Client: The target is a response regulatory domain-containing protein: MKSVLLIEDDKLISSLVRFRLNKEGYHVTTVEDGIQGLDAIENGHHDLIITDVMIPYKNGIEIINHSKKINPKIPVIVLSSLGEEEATVIKAFEMGASDFIPKPFNPNELSVRVNRLLRH

My starting design is a nanobody: EVQLVESGGGLVQPGRSLTLSCAASGSISSSSLSGWYRQAPGKQRELVAAILDDDTDYADSVKGRFTISRDNAKNSIYLQMNSLRPEDTALYYCARVDYGRPPKLYWGQGTQVTVSS

Predicted starting complex, target first:
Amino acid sequence: MKSVLLIEDDKLISSLVRFRLNKEGYHVTTVEDGIQGLDAIENGHHDLIITDVMIPYKNGIEIINHSKKINPKIPVIVLSSLGEEEATVIKAFEMGASDFIPKPFNPNELSVRVNRLLRH
Amino acid sequence: EVQLVESGGGLVQPGRSLTLSCAASGSISSSSLSGWYRQAPGKQRELVAAILDDDTDYADSVKGRFTISRDNAKNSIYLQMNSLRPEDTALYYCARVDYGRPPKLYWGQGTQVTVSS
């Protein structure tokens, strides 16, 4: 069973991700800030990371950088608020983000992107 | 444009029940993500319950006491609140996501629930 780490402080978004990905047979671990996110990356095994760009203590760019140092091949999807600047998106991809999804998002879109990155 | 109107709040004694309603005017997808939030004075807003299709999720503090449901024919969501406690006192408001282009998150104005002897 594939494991997904979600780093997101918005509980409604977390519910959406769990609702959809659990139905598709994924296990979703949720943490609510960047410190907990880095801890989970270091002490757990996840097949994919979904992280908000703007989370407490560490931003999503820092999460990408750290996760790639530990596992360069791990796919990372970045979530952002509507209207996030193009420079932030470019920076995320430069640091190795695999995909970028503006919030709020369609559960079908989330599913397609996760499935593609995990190569079902 | 979508407008959300909450109703059903009021003053009740501990242990009693209330049902909150949130009706949407305008077109929202029947599979939209929806939820109830609450905010007590001096506290941060917290998610109480969420629903997408048949899946539901609840805050730990309300599990077993509150039930979220949806009536697509009335374009409404509900929160059944049983065994109310003073700590449930808060302004309750609904949120719904419309999956248009771009997707939009809508909020209601809120309905007050006060649990007091």
């Amino acid at each position: 069973m594939k494991s997904v780490l979600l780093i997101e402080d918005d509980k409604l978004i977390s519910s959406l991700v769990r609702f959809r990905l659990n139905k598709e047979g994924y296990h979703v671990t949720t943490v609510e800030d960047g410190i907990q996110g880095l801890d989970a990356i270091e002490n757990g095994h996840h097949d994919l990371i979904i992280t908000d760009v703007m989370i407490p203590y560490k931003n999503g760019i820092e999460i990408i950088n750290h996760s790639k140092k530990i596992n360069p091949k791990i796919p990372v999807i970045v979530l952002s608020s509507l209207g996030e600047e193009e420079a932030t998106v470019i920076k995320a991809f430069e640091m190795g983000a695999s995909d970028f999804i503006p919030k709020p998002f369609n559960p079908n879109e989330l599913s397609v992107r996760v499935n593609r990155l995990l190569r079902h | 444009e979508v407008q959300l109107v909450e109703s059903g709040g009021g003053l009740v004694q501990p242990g009693r029940s209330l049902t909150l309603s949130c009706a949407a005017s305008g077109s929202i997808s029947s599979s939209s993500l929806s939820g109830w939030y609450r905010q007590a004075p001096g506290k941060q807003r917290e998610l109480v319950a969420a629903i997408l299709d048949d899946d539901t999720d609840y805050a730990d503090s309300v599990k077993g006491r509150f039930t979220i449901s949806r009536d697509n024919a009335k374009n409404s969501i509900y929160l059944q609140m049983n065994s109310l406690r003073p700590e449930d006192t808060a302004l309750y408001y609904c949120a719904r996501v419309d999956y248009g282009r771009p997707p939009k998150l809508y909020w209601g104005q809120g309905t007050q629930v006060t649990v007091s002897s």

How does it sit on the target?

Consultant: Every structure and binding outcome here is computed rather than measured. Numbering runs sequentially along each chain, without an antibody scheme.

The binder covers a helical face and a neighbouring loop. On the helix, its CDR1 residue L33 meets target L12, L16 and F19, while its framework residues Y37 and L47 also touch L12. In CDR2, L52, D55 and D57 surround target F19, and the aspartates form salt bridges with target K23 and R18, respectively. In CDR3, V97, Y99 and P103 cover the target stretch from P104 to P107. This design is our first parent, the best so far, on which the next design is built and judged.

Client: Is the G35S variant a stronger or weaker binder than the parent?

Consultant: Weaker, by prediction. Binder G35, in CDR1, only grazes target L12, and with serine there is no reliable bound structure. The position may lack room for a side chain, though so faint a contact cannot establish that.

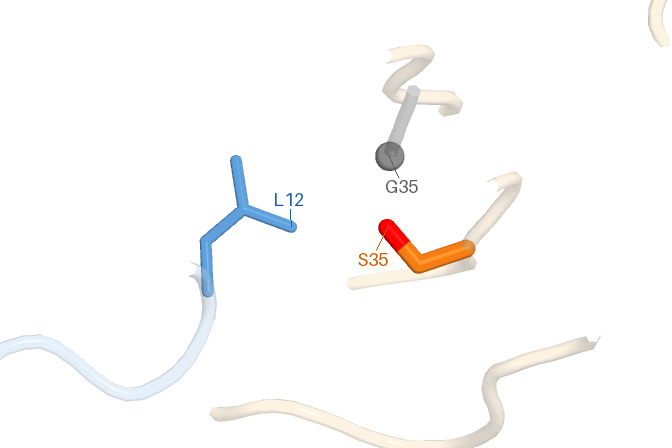
G35S near target L12, with the old residue in gray, the new in orange and the target's residues in blue. These views use one predicted model apiece and draw its polar contacts as dashes; some don't hold up in repeat predictions, and the text doesn't count them.

Client: Should I expect L52Y+D57T to boost binding?

Consultant: No, expect a decline. Binder L52 rests against target F19 and P107, while binder D57 hydrogen-bonds to target S15 and pairs with R18. The variant cannot be placed with confidence. Added bulk or the missing charge could be responsible.

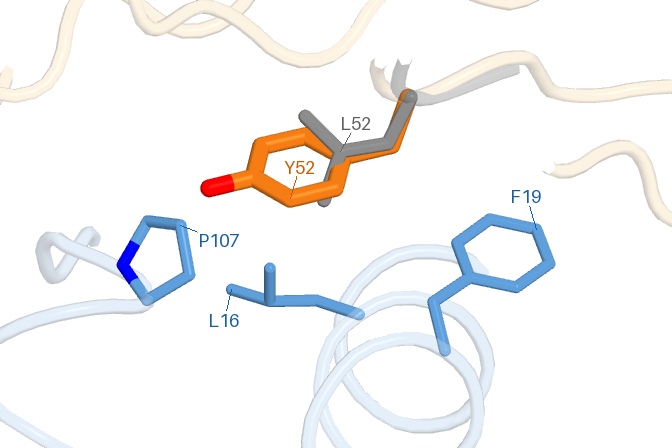
L52Y laid onto the parent's pose, with target L16, F19 and P107.

Client: In the computational model, does A50L tighten or loosen the complex?

Consultant: It loosens the modelled complex. Binder A50, in CDR2, lies just within reach of target L12, S15 and F19. Leucine leaves the docking uncertain, perhaps because it overfills that space.

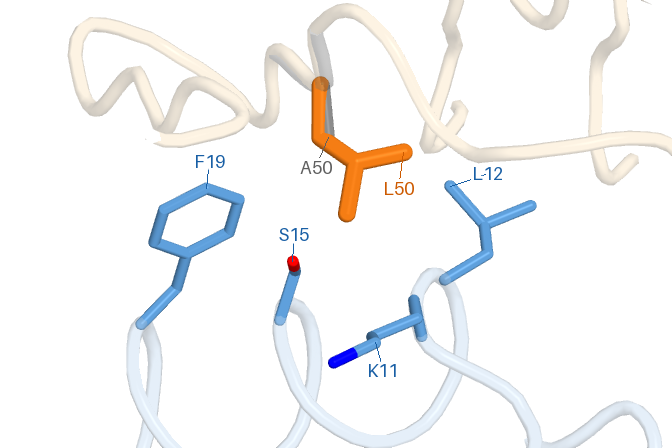
A50L laid onto the parent's pose, with target L12, S15 and F19.

Client: Any binding penalty from L52M+L105Y?

Consultant: None; the prediction is a bonus, and this becomes the parent. Binder M52 keeps leucine's contacts with target F19 and P107. In CDR3, L105 hardly reaches target P104, whereas tyrosine lies against both I13 and P104. Binder Y99 also gains target L16. A flexible methionine and a broader ring may both suit this nonpolar surface, but neither can be credited alone.

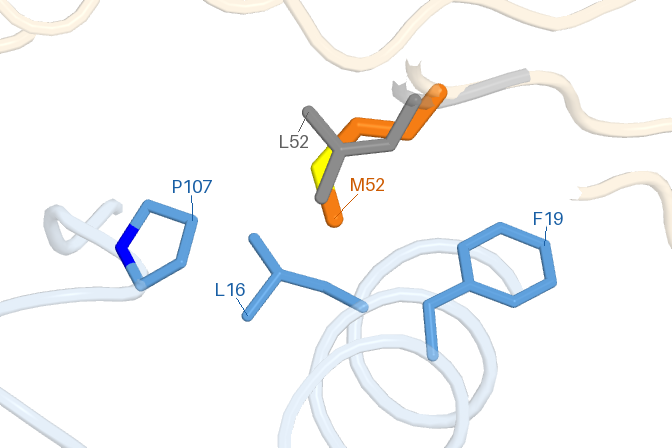
L52M with target L16, F19 and P107.

Client: Does D57R do anything to binding at all?

Consultant: Yes, it is predicted to weaken it greatly. Binder D57 engages target S15, R18 and F19, and arginine yields no dependable complex. A long, positive side chain facing target R18 plausibly turns attraction into repulsion.

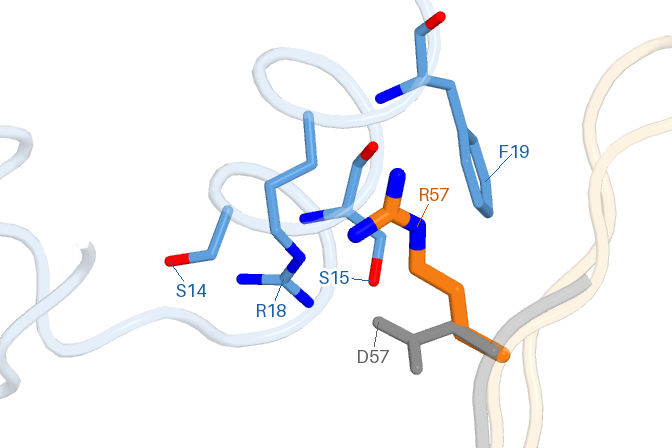
D57R laid onto the parent's pose, with target S15, R18 and F19.

Client: What outcome would you anticipate from M52S?

Consultant: A large predicted decline. Binder M52 spans target F19 and P107; with serine, no convincing arrangement emerges. A short, polar side chain probably cannot cover those two nonpolar rings.

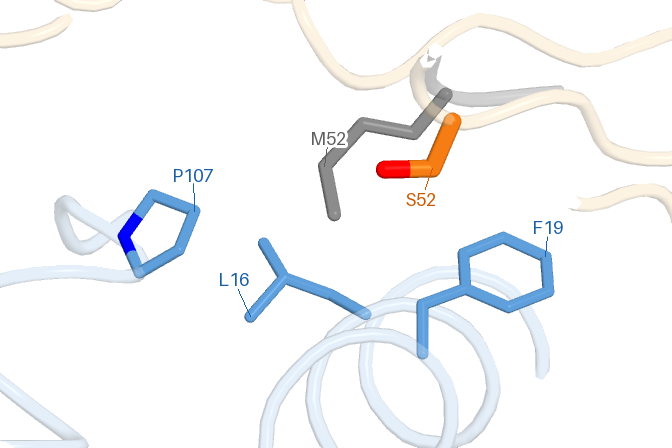
M52S laid onto the parent's pose, with target L16, F19 and P107.

Client: Is the M52W variant stronger or weaker than the parent?

Consultant: Far weaker, as computed. Methionine's contacts with target F19 and P107 give way to an uncertain placement. Tryptophan offers plenty of nonpolar surface, but its rigid double ring may be too large here.

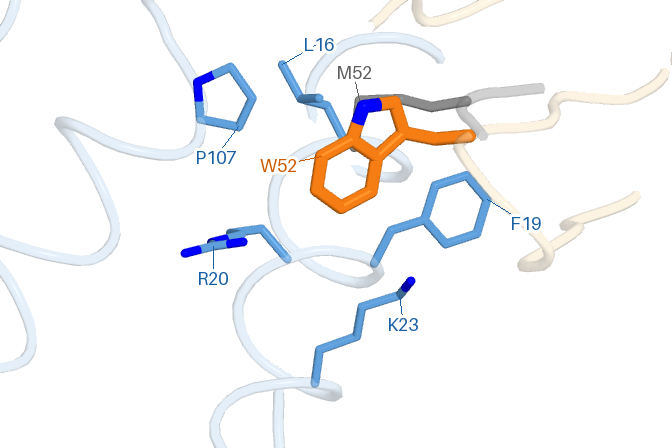
M52W with target L16, F19, R20, K23 and P107.

Client: Should I expect a boost from M52T+T56V?

Consultant: No, expect a steep decline. In CDR2, M52 contacts target F19 and P107, while binder T56 merely brushes F19. The variant has no trustworthy pose. Losing methionine's reach seems the likelier cause, although valine's effect is not separated out.

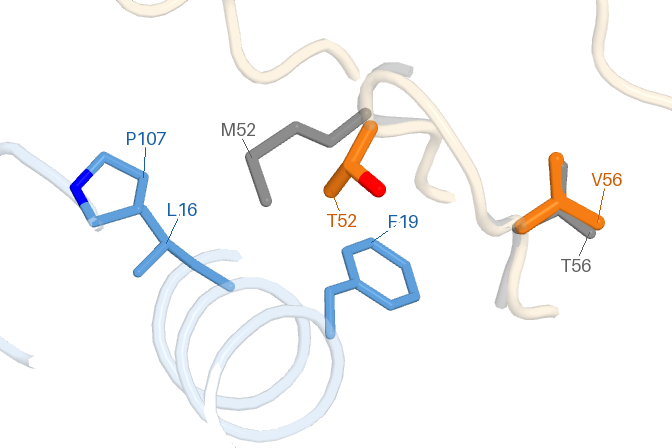
M52T+T56V laid onto the parent's pose, with target L16, F19 and P107.

Client: Does K104R+Y105E tighten or loosen the modelled complex?

Consultant: It loosens it in the model. Binder K104 skims target P104, and binder Y105 lies against target I13 and P104; neither replacement holds a steady contact. Binder L47 also loses target L12, and binder V97 loses target P104. Glutamate's charge may suit this nonpolar patch poorly, but arginine could contribute too.

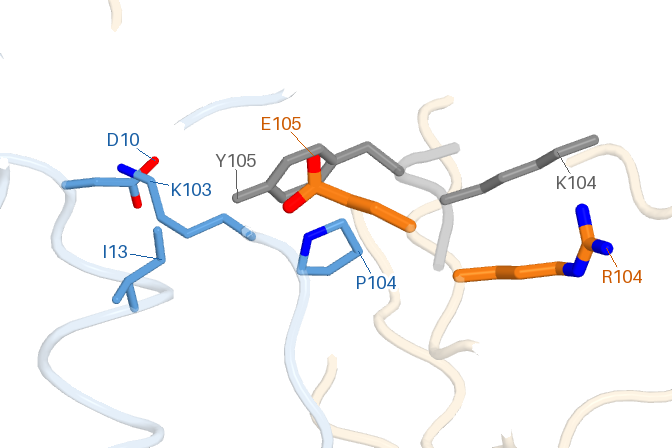
K104R+Y105E with target D10, I13, K103 and P104.

Client: Any binding penalty from D55M+K104F?

Consultant: Yes, a predicted penalty. Binder M55 still touches target F19 and K23 but cannot form aspartate's salt bridge, and binder D53 pairs with K23 instead. Binder F104 meets target P104 more fully than lysine does. Meanwhile, binder M52 trades target P107 for R20, binder V97 trades target P104 for L12, and binder L47 loses L12. These mixed changes point to no single cause.

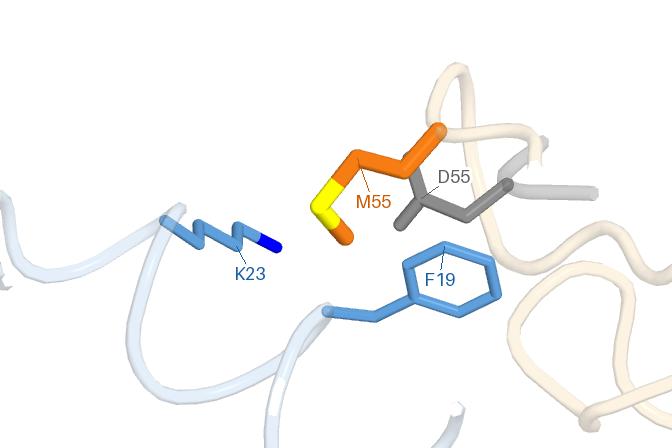
D55M with target F19 and K23.

Client: Does M52V affect binding at all?

Consultant: Yes, it sharply weakens predicted binding. Where methionine reaches target F19 and P107, valine gives no reliable pose. It is nonpolar but short and branched next to the backbone, suggesting that shape matters as well as greasiness.

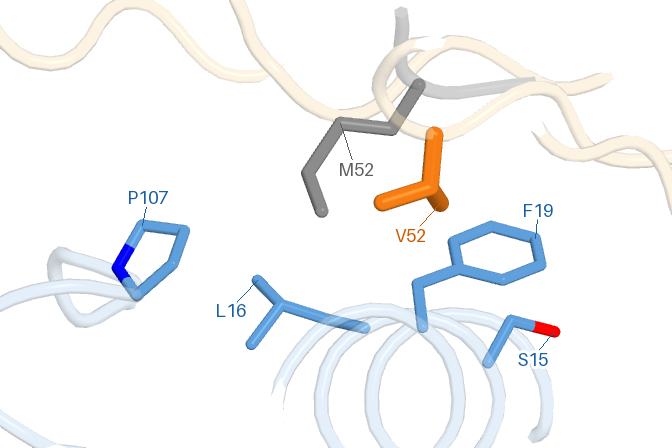
M52V laid onto the parent's pose, with target L16, F19 and P107.

Client: What would you anticipate from L33F?

Consultant: A large predicted improvement, making this the parent. Binder F33 keeps leucine's contacts with target L12, L16 and F19 and adds S15. The pose shifts: binder Y37 now touches and hydrogen-bonds to target S15, and binder Q44 hydrogen-bonds to target K11. Binder L47 leaves target K11 and L12, and binder D57 gives up its bond to S15. The broad ring may seat the binder better along the helix.

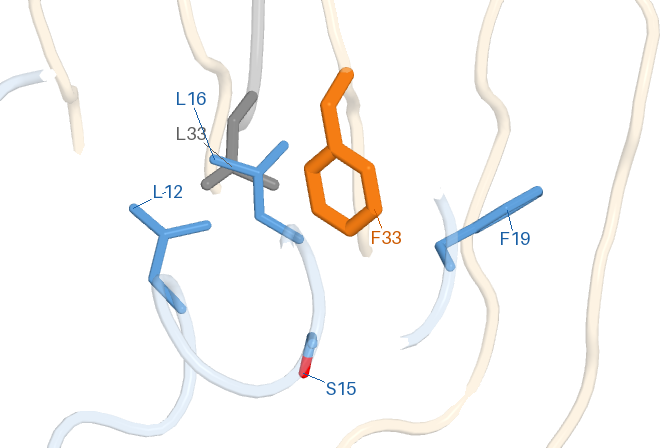
L33F with target L12, S15, L16 and F19.

Client: Does Y105I make a stronger or weaker binder?

Consultant: Weaker, by prediction. In the shifted pose, binder Y105 touches target L12, I13, L16 and P104 and hydrogen-bonds to the backbone of target F105. Isoleucine retains only L12 and P104, and binder F33, M52 and V97 lose contacts too. Tyrosine's reach and hydroxyl both seem useful.

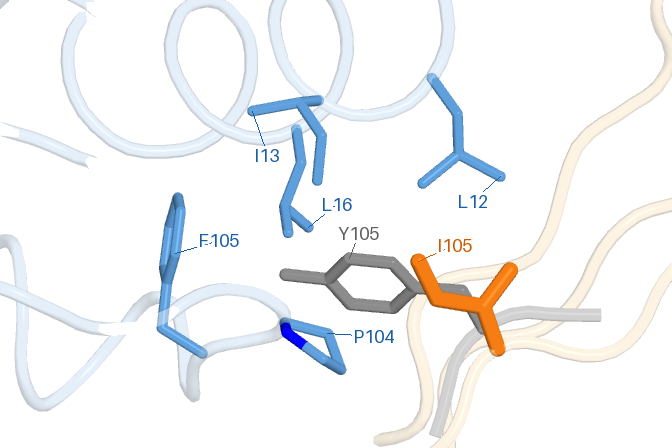
Y105I with target L12, I13, L16, P104 and F105.

Client: Should I expect Y99F+P103S to boost binding?

Consultant: No, expect a decline. Binder F99 keeps target N106 and P107 and adds L16. However, binder P103 lies along target P104, F105 and N106, and serine holds only P104. Binder Q44's hydrogen bond and binder D57's salt bridge also disappear. Proline's shape may support CDR3, though the missing tyrosine hydroxyl could also matter.

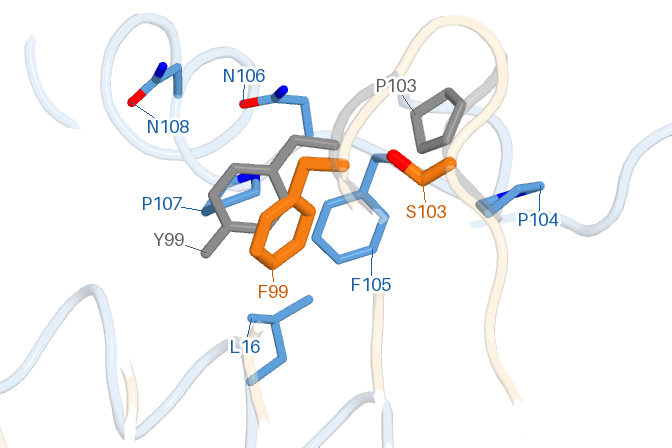
Y99F+P103S with target L16 and P104 through N108.

Client: In the model, does F33H+D57F tighten or loosen the complex?

Consultant: The modelled complex loosens greatly. Binder F33 covers target L12, S15, L16 and F19, and binder D57 pairs with target R18; the variant has no credible placement. Putting a more polar ring on that patch and removing the charge could each be costly.

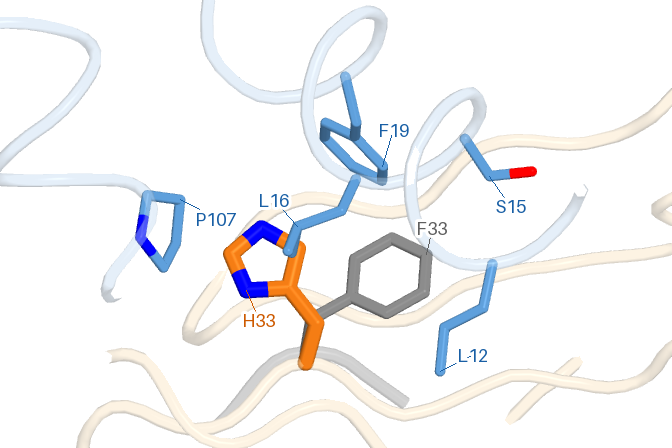
F33H laid onto the parent's pose, with target L12, S15, L16 and F19.

Client: Any penalty from M52I?

Consultant: Yes, a large one is predicted. In this parent, binder M52 touches target F19 and R20. Isoleucine keeps only F19, and binder L47 loses target S15. Like valine and threonine, isoleucine branches next to the backbone, which may fit poorly here.

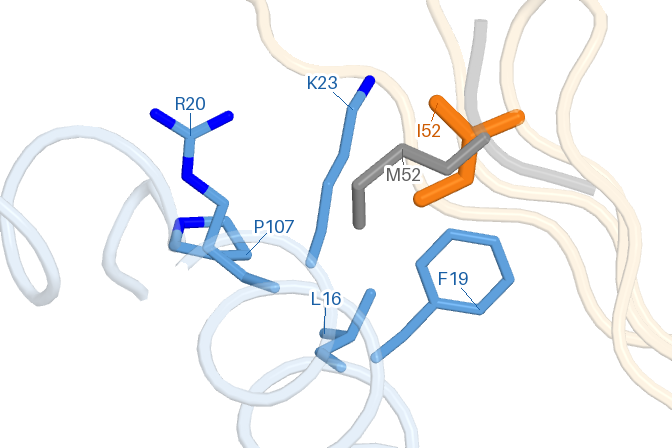
M52I with target L16, F19, R20, K23 and P107.

Client: Does I51W do anything to binding at all?

Consultant: Not really; it is predicted to be about neutral, so the parent stays. Either residue at this CDR2 position only grazes target F19. Binder M52 gains target L16, while binder F33 and L47 lose target S15. Position 51 probably contributes little directly.

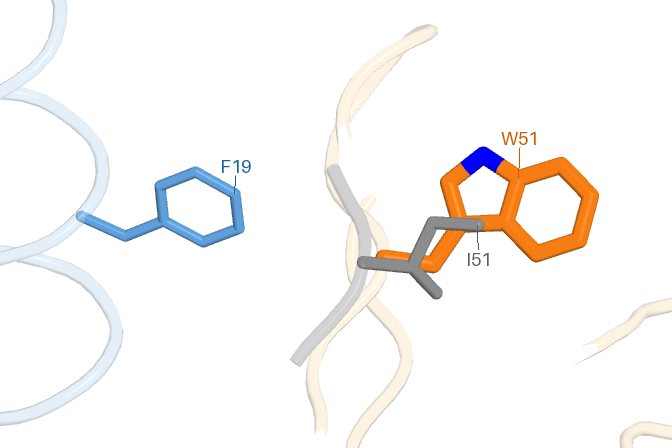
I51W with target F19.

Client: What outcome would you anticipate from V97Y?

Consultant: A predicted improvement, and it is carried forward. Binder V97 touches target L12 and L16. Tyrosine keeps both, adds target I13, P104 and F105, and hydrogen-bonds to the F105 backbone. Bridging helix and loop apparently outweighs the losses: binder Q44's bond to target K11, binder D57's salt bridge with target R18, and binder P103's contact with target N106.

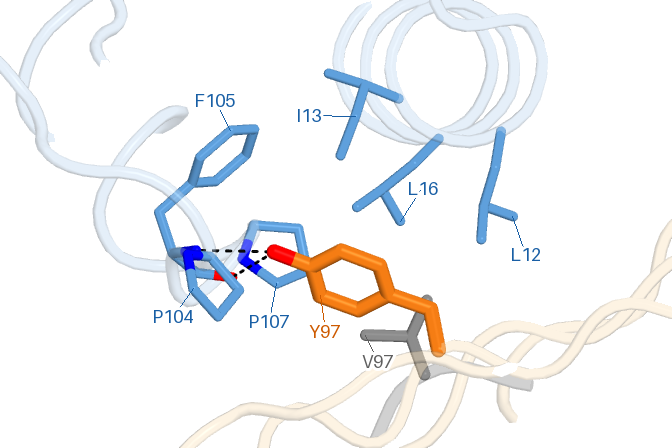
V97Y with target L12, I13, L16, P104 and F105.

Client: Is the Y106L variant stronger or weaker than that parent?

Consultant: Weaker, as modelled. Binder Y106, in CDR3, has no stable target contact, and leucine scarcely reaches target L12. Binder Y105 exchanges target P104 for I13, and binder Q44 regains its bond to target K11. The contacts do not explain the decline.

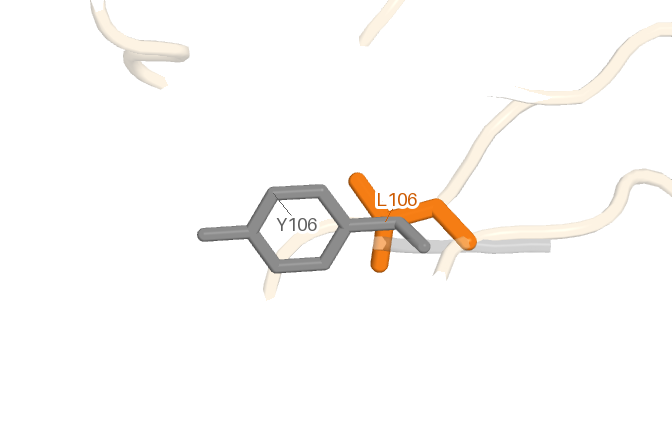
Y106L, with no target residue close enough to be drawn.

Client: Which design is best overall?

Consultant: The one with L33F+L52M+V97Y+L105Y, predicted to bind far better than the start, with a confidently modelled interface: EVQLVESGGGLVQPGRSLTLSCAASGSISSSSFSGWYRQAPGKQRELVAAIMDDDTDYADSVKGRFTISRDNAKNSIYLQMNSLRPEDTALYYCARYDYGRPPKYYWGQGTQVTVSS

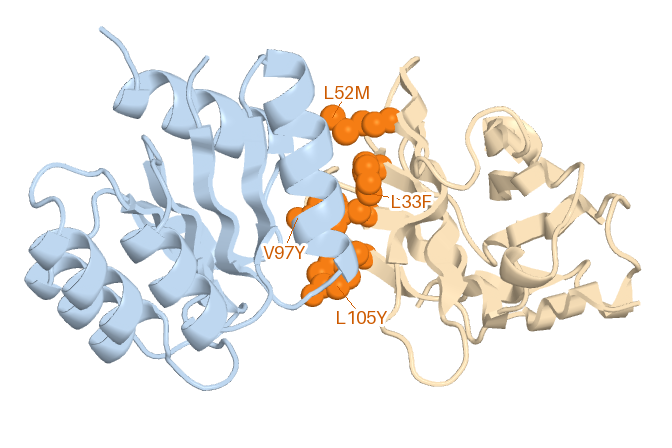
The whole final complex, with the target pale blue, the binder pale orange and side chains that differ from the start as orange spheres.

Client: So what does this target want from a binder?

Consultant: The predictions favor aromatic cover for the nonpolar surface formed by target L12, I13, L16, F19 and P104. That means phenylalanine at binder position 33 along the helix, and tyrosine at 97 reaching across to hydrogen-bond with the loop backbone. Binder Y105 adds packing beside it, binder Y99 and P103 follow the loop, and framework Y37 hydrogen-bonds to target S15.

Around target F19, they favor a long, flexible methionine at binder position 52. Leucine is workable, but small residues, bulky rings and branching next to the backbone all accompany weaker predicted binding. They also favor keeping binder D55 opposite target K23, and binder D57, although its salt bridge is absent from the final model.

They argue against enlarging binder G35 or A50, placing a positive charge at 57, or assuming that a residue with no steady contact, such as binder Y106, is free to change.